A nanobody for a Nitrosococcus Rap1a domain protein

Binding a surface that mixes greasy side chains, charges and loop backbone is a problem of trading water. Covering hydrophobic groups pays, but each polar group stripped of water needs a new partner. Here that surface is formed by helices and loops of a Rap1a immunity protein domain-containing protein from Nitrosococcus, and the binder is a 124-residue nanobody. Every structure and outcome below is computed, not measured.

Target: MANHKFKTLTLGLWLYLLLPQIAWSDFQNGNQLLKNCTAKNDIQAKAYCIGYVAAIADVLGVGDREIGGWYACLPSHATQGDVVEIAVNWLKKHPSVRGEGASDIAAHALAKAFPCTPTP

Starting nanobody: QVQLVESGGGLVQTGDSLRLSCAASGRTSSIIAMGWFRQAPGKERELVAAIEWKVGDTYYADFAKGRFTISRDNAKNMLYLRMSSLKPEDTAVYYCAAKERYRNIGPPEEYDYWGQGTQVTVSS

The predicted pose of the binder on its target:
């Protein structure tokens, strides 16, 4: 009785350890971001796009912060339109990454457009 | 947290080709880019080639352009360096490296994980 109960508990623990760990995923992926950013006649989708990308750019704009491992050095005159265009062009160029989280994709795009110099 | 193991080094003759391999294991999902570095005796470690892990964009040192090819297999977590037209000045220990943060692709101090190195010797 106790031996069978102990074996059953041990098997349940091993099965739990074999399951993949659930990690946080973004509220949207690259497909959803591209759809919102390129929406025609949908002011709410475009506003969501602009706000999302601008927030990513704001975090990166300090230069000592990263998103998904990406750093960017945005020029002080960069506009919301500039950063949205960069993100959209990157998504169009790289359809294979559109399933990834939108924050990492936008950060990657901005890092490529506005690379930082090495810190001494 | 990430382990890198190089293989494929050895002694070859001038003009030969050689393929280096690097197996990545551990928590590899955080890797943004990988690269090959080399260090000859008395010299500083220098970039040979690097590759962005997801999109596959490649970067080469000037001495490597046209002779060396970096590639990766995301499914197997493998990084490769195909070296052709080898010269005695290519003699060095070759290191596999990986990074989780991207400011610049080239500087070795930007890389978080390193393999033990594999010796490549090119004889006259």
């Amino acid at each position: 009785m106790a031996n069978h109960k102990f074996k059953t508990l041990t098997l349940g623990l091993w099965l739990y350890l074999l399951l993949p760990q659930i990690a946080w995923s973004d509220f949207q992926n690259g497909n959803q971001l591209l759809k919102n950013c390129t929406a025609k006649n949908d002011i709410q989708a475009k506003a969501y796009c602009i706000g999302y990308v601008a927030a990513i750019a704001d975090v990166l704009g300090v230069g000592d912060r990263e998103i998904g491992g990406w750093y960017a050095c945005l020029p002080s005159h960069a506009t919301q339109g500039d950063v949205v265009e960069i993100a959209v062009n990157w998504l169009k160029k790289h359809p294979s990454v559109r399933g990834e989280g939108a924050s990492d994709i936008a950060a990657h795009a901005l890092a490529k457009a506005f690379p930082c110099t090495p810190t001494p | 947290q990430v382990q890198l193991v190089e293989s494929g080094g050895g002694l070859v003759q001038t003009g030969d080709s050689l393929r280096l391999s690097c197996a990545a294991s551990g928590r590899t999902s955080s890797i943004i880019a990988m690269g090959w570095f080399r260090q000859a005796p008395g010299k500083e470690r220098e970039l040979v080639a690097a590759i962005e892990w997801k999109v596959g964009d490649t970067y080469y040192a000037d001495f490597a352009k046209g002779r060396f090819t970096i590639s990766r297999d995301n499914a197997k977590n493998m990084l490769y360096l195909r070296m052709s037209s080898l010269k005695p000045e290519d003699t060095a220990v070759y290191y596999c490296a990986a990074k989780e943060r991207y400011r610049n692709i080239g500087p070795p101090e930007e890389y978080d994980y390193w393999g033990q190195g594999t010796q490549v010797t090119v004889s006259s």

Numbering runs sequentially along each chain and follows no antibody scheme. Each mutant carries one change, usually in a way that touches the binder's recognition loops (CDRs), and is compared with the parent, the best design so far.

1. Arg101Tyr replaces a flexible, positive side chain in the binder's CDR3. The starting design has no reliable placement on the target, so Arg101 has no contacts we can trust. The mutant is predicted to engage the target more strongly than the parent does. Tyr101 rests against the target's Glu66, Gly69 and Tyr71, and its flat ring probably offers this loop a better-defined surface to lie on. This mutant becomes the parent.

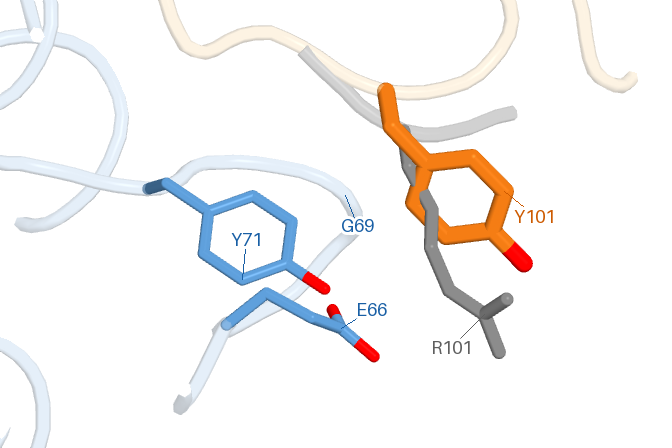
Arg101Tyr beside target Glu66, Gly69 and Tyr71, with the old side chain in gray, the new one in orange and target residues in blue. These views use one predicted model apiece and draw its polar contacts as dashes; the text counts only contacts that most of the models share.

2. Val55Phe enlarges a CDR2 residue that touches the target's Trp90, His94 and His108. By prediction, the mutant should bind far more tightly than the parent. Phe55 leaves His94, keeps the other two, and reaches the target's Trp70, Val97, Glu100, Asp104 and Ile105, apparently filling a pocket too large for valine. Binder Glu52 now meets target Trp70, and binder Lys54 forms a salt bridge with target Asp104, although binder Glu110 loses its hydrogen bonds to target Thr119. The change is carried forward.

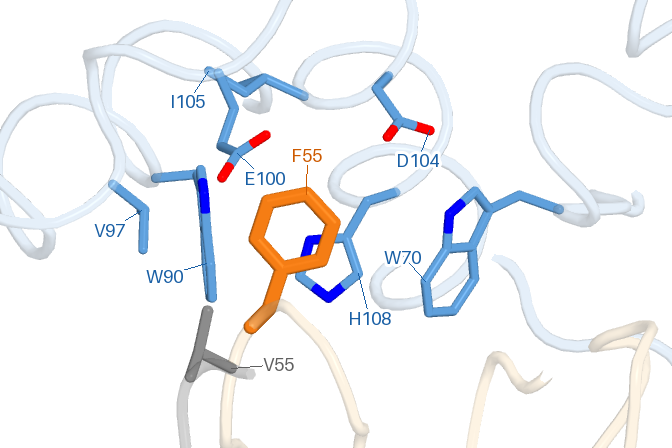
Val55Phe among target Trp70, Trp90, Val97, Glu100, Asp104, Ile105 and His108.

3. Phe55Ile puts a branched aliphatic side chain in place of the ring in that pocket. If we introduce it, we can expect much looser binding. Ile55 retains only the target's Trp90 and His108. Binder Glu52 comes away from target Trp70 and His108, and the Lys54 salt bridge to target Asp104 breaks. Hydrophobicity alone seems insufficient without the ring's size and shape, and Phe55 stays.

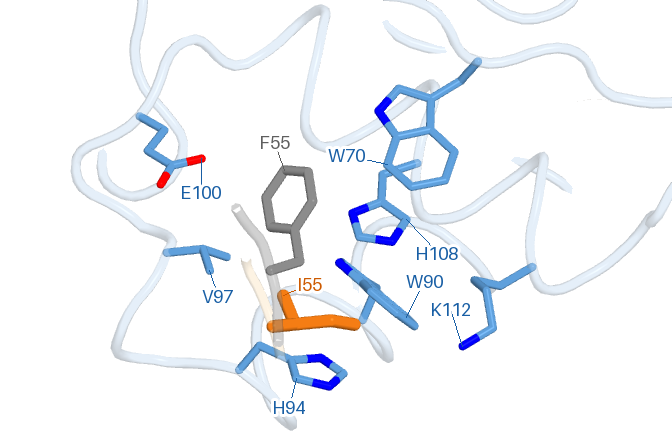
Phe55Ile with target Trp70, Trp90, His94, Val97, Glu100, His108 and Lys112.

4. Glu110Asp shortens a CDR3 acid that only grazes the target's Pro118. The model leaves this mutant about as able to bind as the parent. Asp110 grazes the same proline, so length probably matters little at this peripheral position. The parent is unchanged.

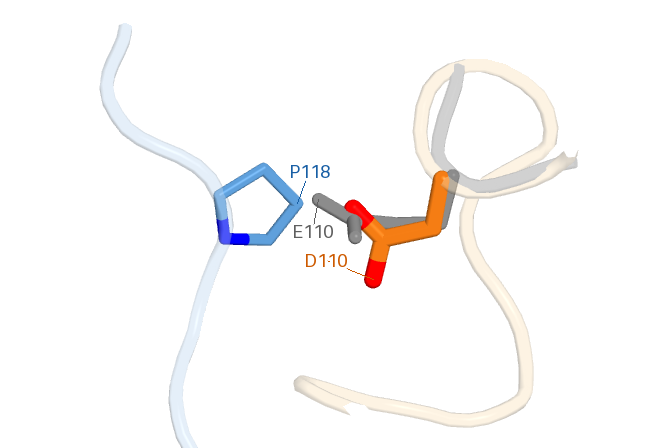
Glu110Asp near target Pro118.

5. Tyr102Leu alters a CDR3 residue that lies against the target's Trp70 and Ala111 and makes backbone-to-backbone hydrogen bonds with its Gly69 and Tyr71. The mutant is predicted to engage the target less strongly than the parent. Leu102 keeps Gly69 and Trp70 but loses Tyr71 and Ala111. Binder Arg103 loses hydrogen bonds to target Tyr71 and Cys116, and binder Asn104 loses its bond to Cys116 while gaining a contact with target Thr117. The tyrosine likely holds this stretch of backbone in register, and it is retained.

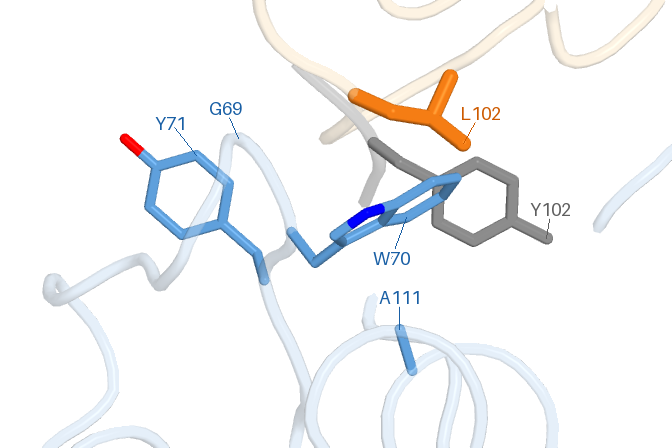
Tyr102Leu with target Gly69, Trp70, Tyr71 and Ala111.

6. Ile32Leu moves the branch point of a CDR1 side chain resting on the target's Gly69 and Trp70. The mutant should, by calculation, bind about as well as the parent. Leu32 covers the same residues, though binder Glu52 slips off Trp70. Either isomer appears to supply enough hydrophobic surface, and we keep Ile32.

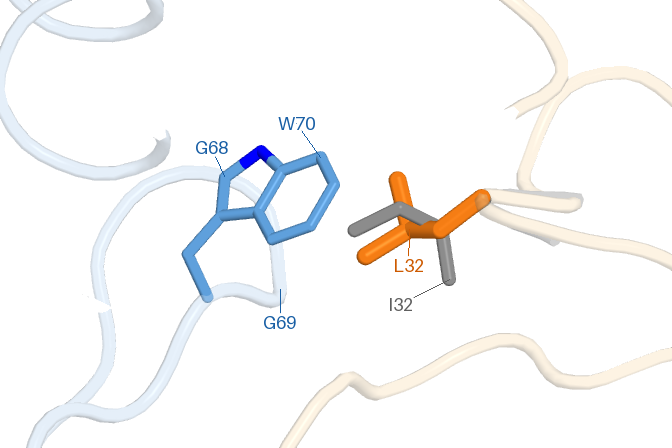
Ile32Leu beside target Gly68, Gly69 and Trp70.

7. Phe55Gly removes the side chain that sits among the target's Trp70, Trp90 and their neighbours. With this change, the forecast is much looser binding. Gly55 merely brushes the target's His94 and Val97. Binder Ile32 leaves target Gly69, Glu52 leaves target Trp70, and Lys54 loses its salt bridge to target Asp104. New contacts from binder Glu52 to target Lys112 and from binder Asp57 to target His94 apparently cannot make up for an empty pocket. The parent stands.

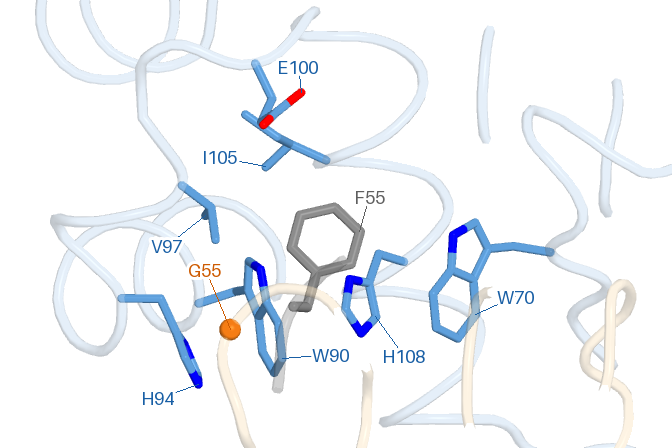
Phe55Gly with target Trp70, Trp90, His94, Val97, Glu100, Ile105 and His108.

8. Tyr102Asp puts a short acid where the tyrosine covers the target's Trp70 and Ala111 and pairs with its loop backbone. The mutant is predicted to be far less able to bind than the parent. The nanobody no longer has a dependable position on the target, so there are no new contacts to read. Plausibly, a carboxylate is costly to bury and cannot replace the ring's packing. The change is dropped.

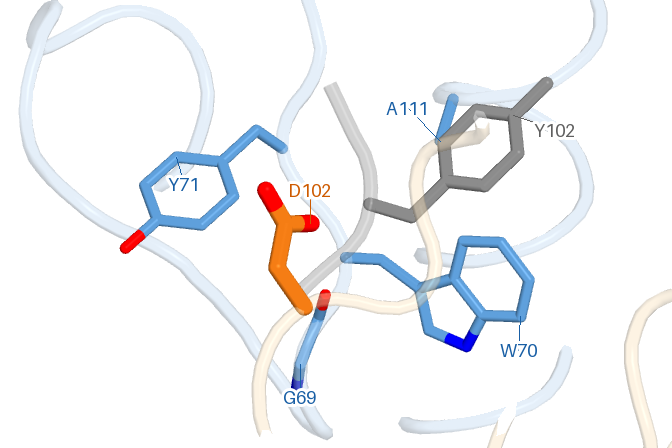
The Tyr102Asp site with target Gly69, Trp70, Tyr71 and Ala111.

9. Glu110Asn shortens and neutralises the binder residue that skims the target's Pro118. In the model, this mutant engages the target less strongly than the parent. Asn110 skims Pro118 just as before, so the contacts do not explain the result. Since the similarly sized aspartate is tolerated, the negative charge may be what helps. Glu110 remains.

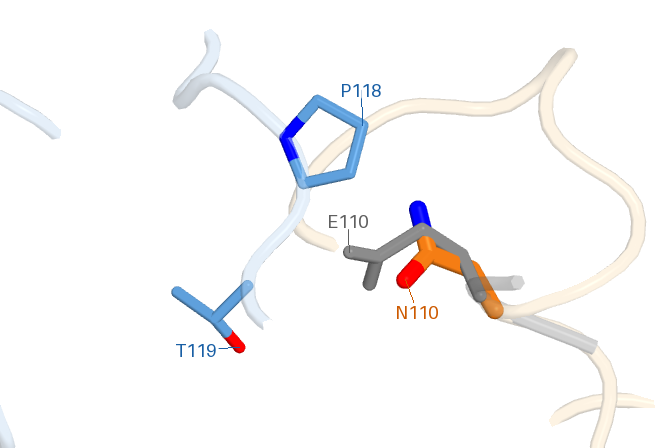
Glu110Asn near target Pro118 and Thr119.

10. Tyr59Asp replaces a CDR2 ring that lies against the target's Lys112 and hydrogen-bonds to it. The prediction is that this mutant should bind more tightly than the parent. Asp59 itself makes no lasting contact with the target. Instead, binder Glu52 and Tyr102 both pack against Lys112, with Tyr102 adding a hydrogen bond to it and leaving target Ala111. Removing the ring may free the lysine for better partners, and the added negative charge may also suit it. This mutant is the new parent.

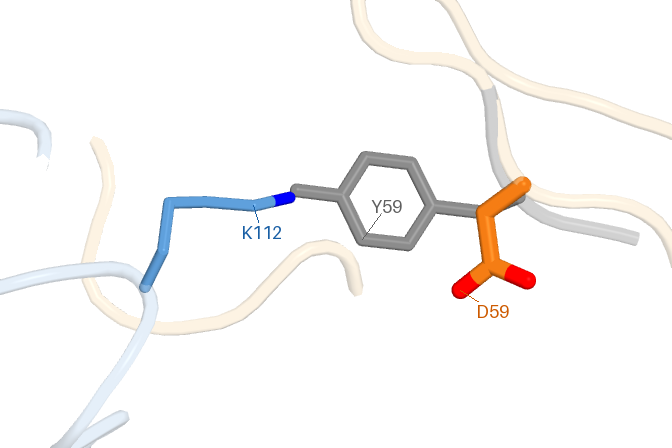
Tyr59Asp near target Lys112.

11. Pro107Ile changes a CDR3 proline that rests on the target's Pro118. If we make this change, the computed result is much looser binding. Ile107 touches the target's Thr117 instead. That small shift hardly accounts for so large an effect, but proline restricts the backbone and may help hold CDR3 in shape. Pro107 is kept.

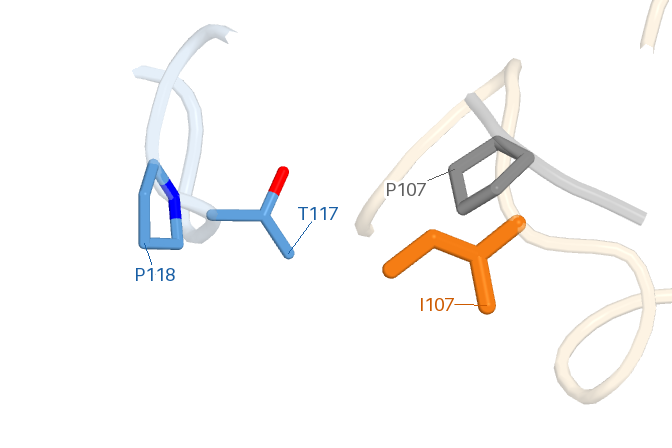
Pro107Ile beside target Thr117 and Pro118.

12. Tyr102Arg replaces a residue that now packs against the target's Trp70 and Lys112, hydrogen-bonds to that lysine, and still pairs with the Gly69 and Tyr71 backbone. The mutant is expected to be far less able to bind than the parent. No trustworthy complex emerges. Repulsion from Lys112 may contribute, but leucine and aspartate also fare poorly, so the common cause is probably loss of the tyrosine's fit. The parent carries on.

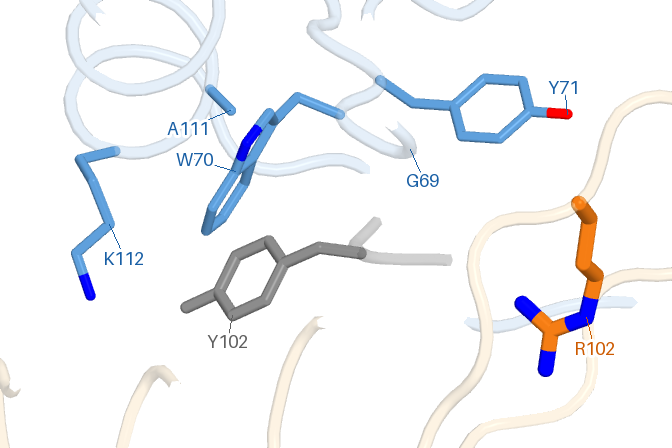
Tyr102Arg laid onto the parent's pose, with target Gly69, Trp70, Tyr71, Ala111 and Lys112.

13. Tyr101Phe removes the hydroxyl from the binder ring that touches the target's Glu66, Gly69 and Tyr71. The mutant is predicted to engage the target about as strongly as the parent. Phe101 keeps all of these contacts, although binder Tyr102 stops packing on target Lys112. The ring, more than its hydroxyl, seems to be what this position contributes. Tyr101 stays.

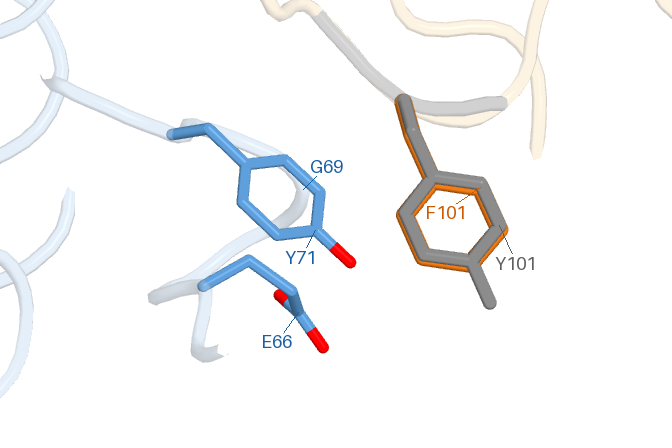
Tyr101Phe beside target Glu66, Gly69 and Tyr71.

14. Glu52Gln neutralises a CDR2 acid that packs against the target's Trp70, His108 and Lys112, with a hydrogen bond to the histidine and a salt bridge to the lysine. According to the model, the mutant should bind far less tightly than the parent. Gln52 still touches Trp70 and His108 but makes neither polar link. Binder Tyr101 also leaves target Glu66, while binder Tyr102 and Arg103 lose hydrogen bonds to target Lys112 and Tyr71, respectively. Because glutamine is nearly the same shape, the carboxylate is probably what organises this network. We keep Glu52.

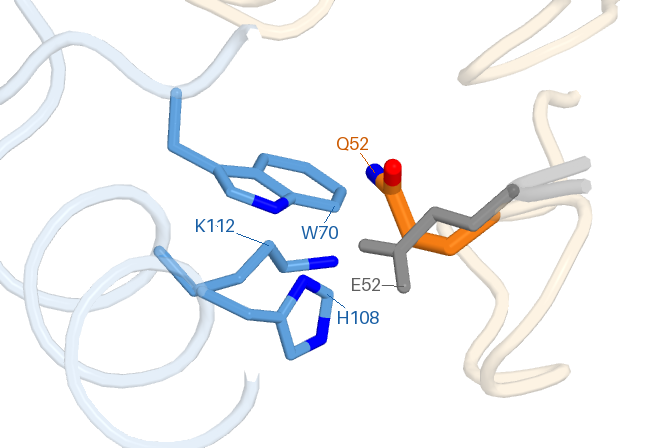
Glu52Gln with target Trp70, His108 and Lys112.

15. Phe55Leu tries another aliphatic residue in the pocket, where the binder's ring spans the target's Trp70, Trp90, Val97 and Ile105, among others. If we introduce it, we see much looser predicted binding. Leu55 touches the target's Trp90, His94, Val97 and His108 but misses Trp70, Glu100, Asp104 and Ile105, and binder Lys54 again loses its bridge to Asp104. Like valine and isoleucine, leucine seems to fill only part of the space. The change is set aside.

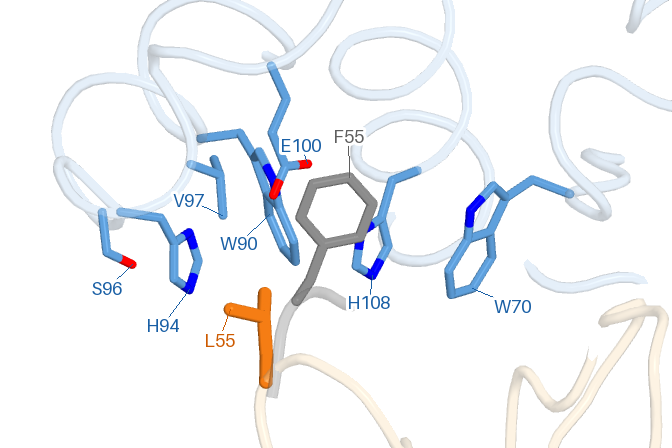
Phe55Leu with target Trp70, Trp90, His94, Ser96, Val97, Glu100 and His108.

16. Phe55Gly takes the ring out of the same pocket, this time in the parent carrying Asp59. The calculation leaves this mutant far less able to bind than the parent. Gly55 only grazes the target's His94 and Val97, and the nanobody shifts on the target. Salt bridges from binder Lys54 to target Asp104 and from binder Asp57 to target Lys112 are lost, suggesting that the ring also positions its charged neighbours. Phe55 is retained.

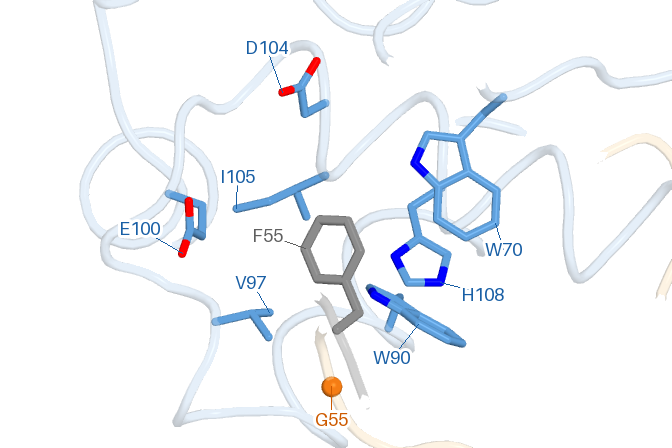
Phe55Gly in the Asp59 parent, with target Trp70, Trp90, Val97, Glu100, Asp104, Ile105 and His108.

The best design overall is mutant 10, which carries Val55Phe, Tyr59Asp and Arg101Tyr. It is predicted to bind far better than the starting nanobody, though its modelled interface is only moderately certain.

Final nanobody: QVQLVESGGGLVQTGDSLRLSCAASGRTSSIIAMGWFRQAPGKERELVAAIEWKFGDTDYADFAKGRFTISRDNAKNMLYLRMSSLKPEDTAVYYCAAKEYYRNIGPPEEYDYWGQGTQVTVSS

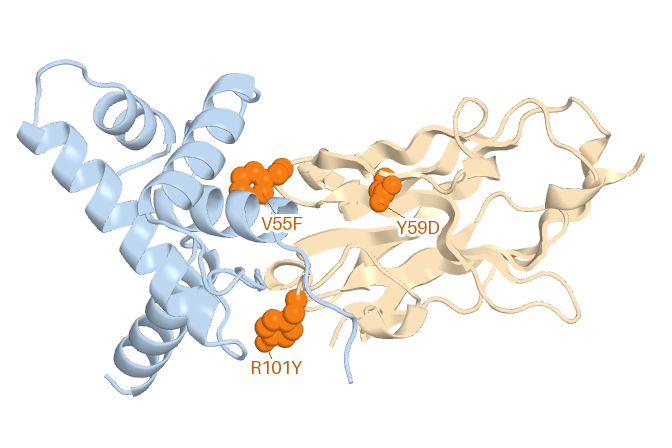
The whole final complex, with the target in pale blue, the binder in pale orange and the side chains that differ from the start as orange spheres.

The predictions favor an interface carried by aromatic rings and matched charges. Binder position 55 wants phenylalanine in the pocket around target Trp70, Trp90 and His108. Binder position 102 wants tyrosine, with its backbone paired to the target's Gly69 and Tyr71, while 101 accepts tyrosine or phenylalanine and 32 accepts isoleucine or leucine. Around target Lys112, the predictions favor glutamate at binder position 52 and aspartate over tyrosine at 59. In the final model, binder Asp57 also pairs with that lysine, Lys54 pairs with target Glu100 and Asp104, and Arg103 and Asn104 hydrogen-bond to target Cys116, though none of these binder residues is varied. Near target Pro118, proline at binder position 107 and an acid at 110 are preferred. The changes to avoid are smaller, non-aromatic residues at 55, leucine or a charge at 102, isoleucine at 107, and neutral amides in place of the acids at 52 and 110.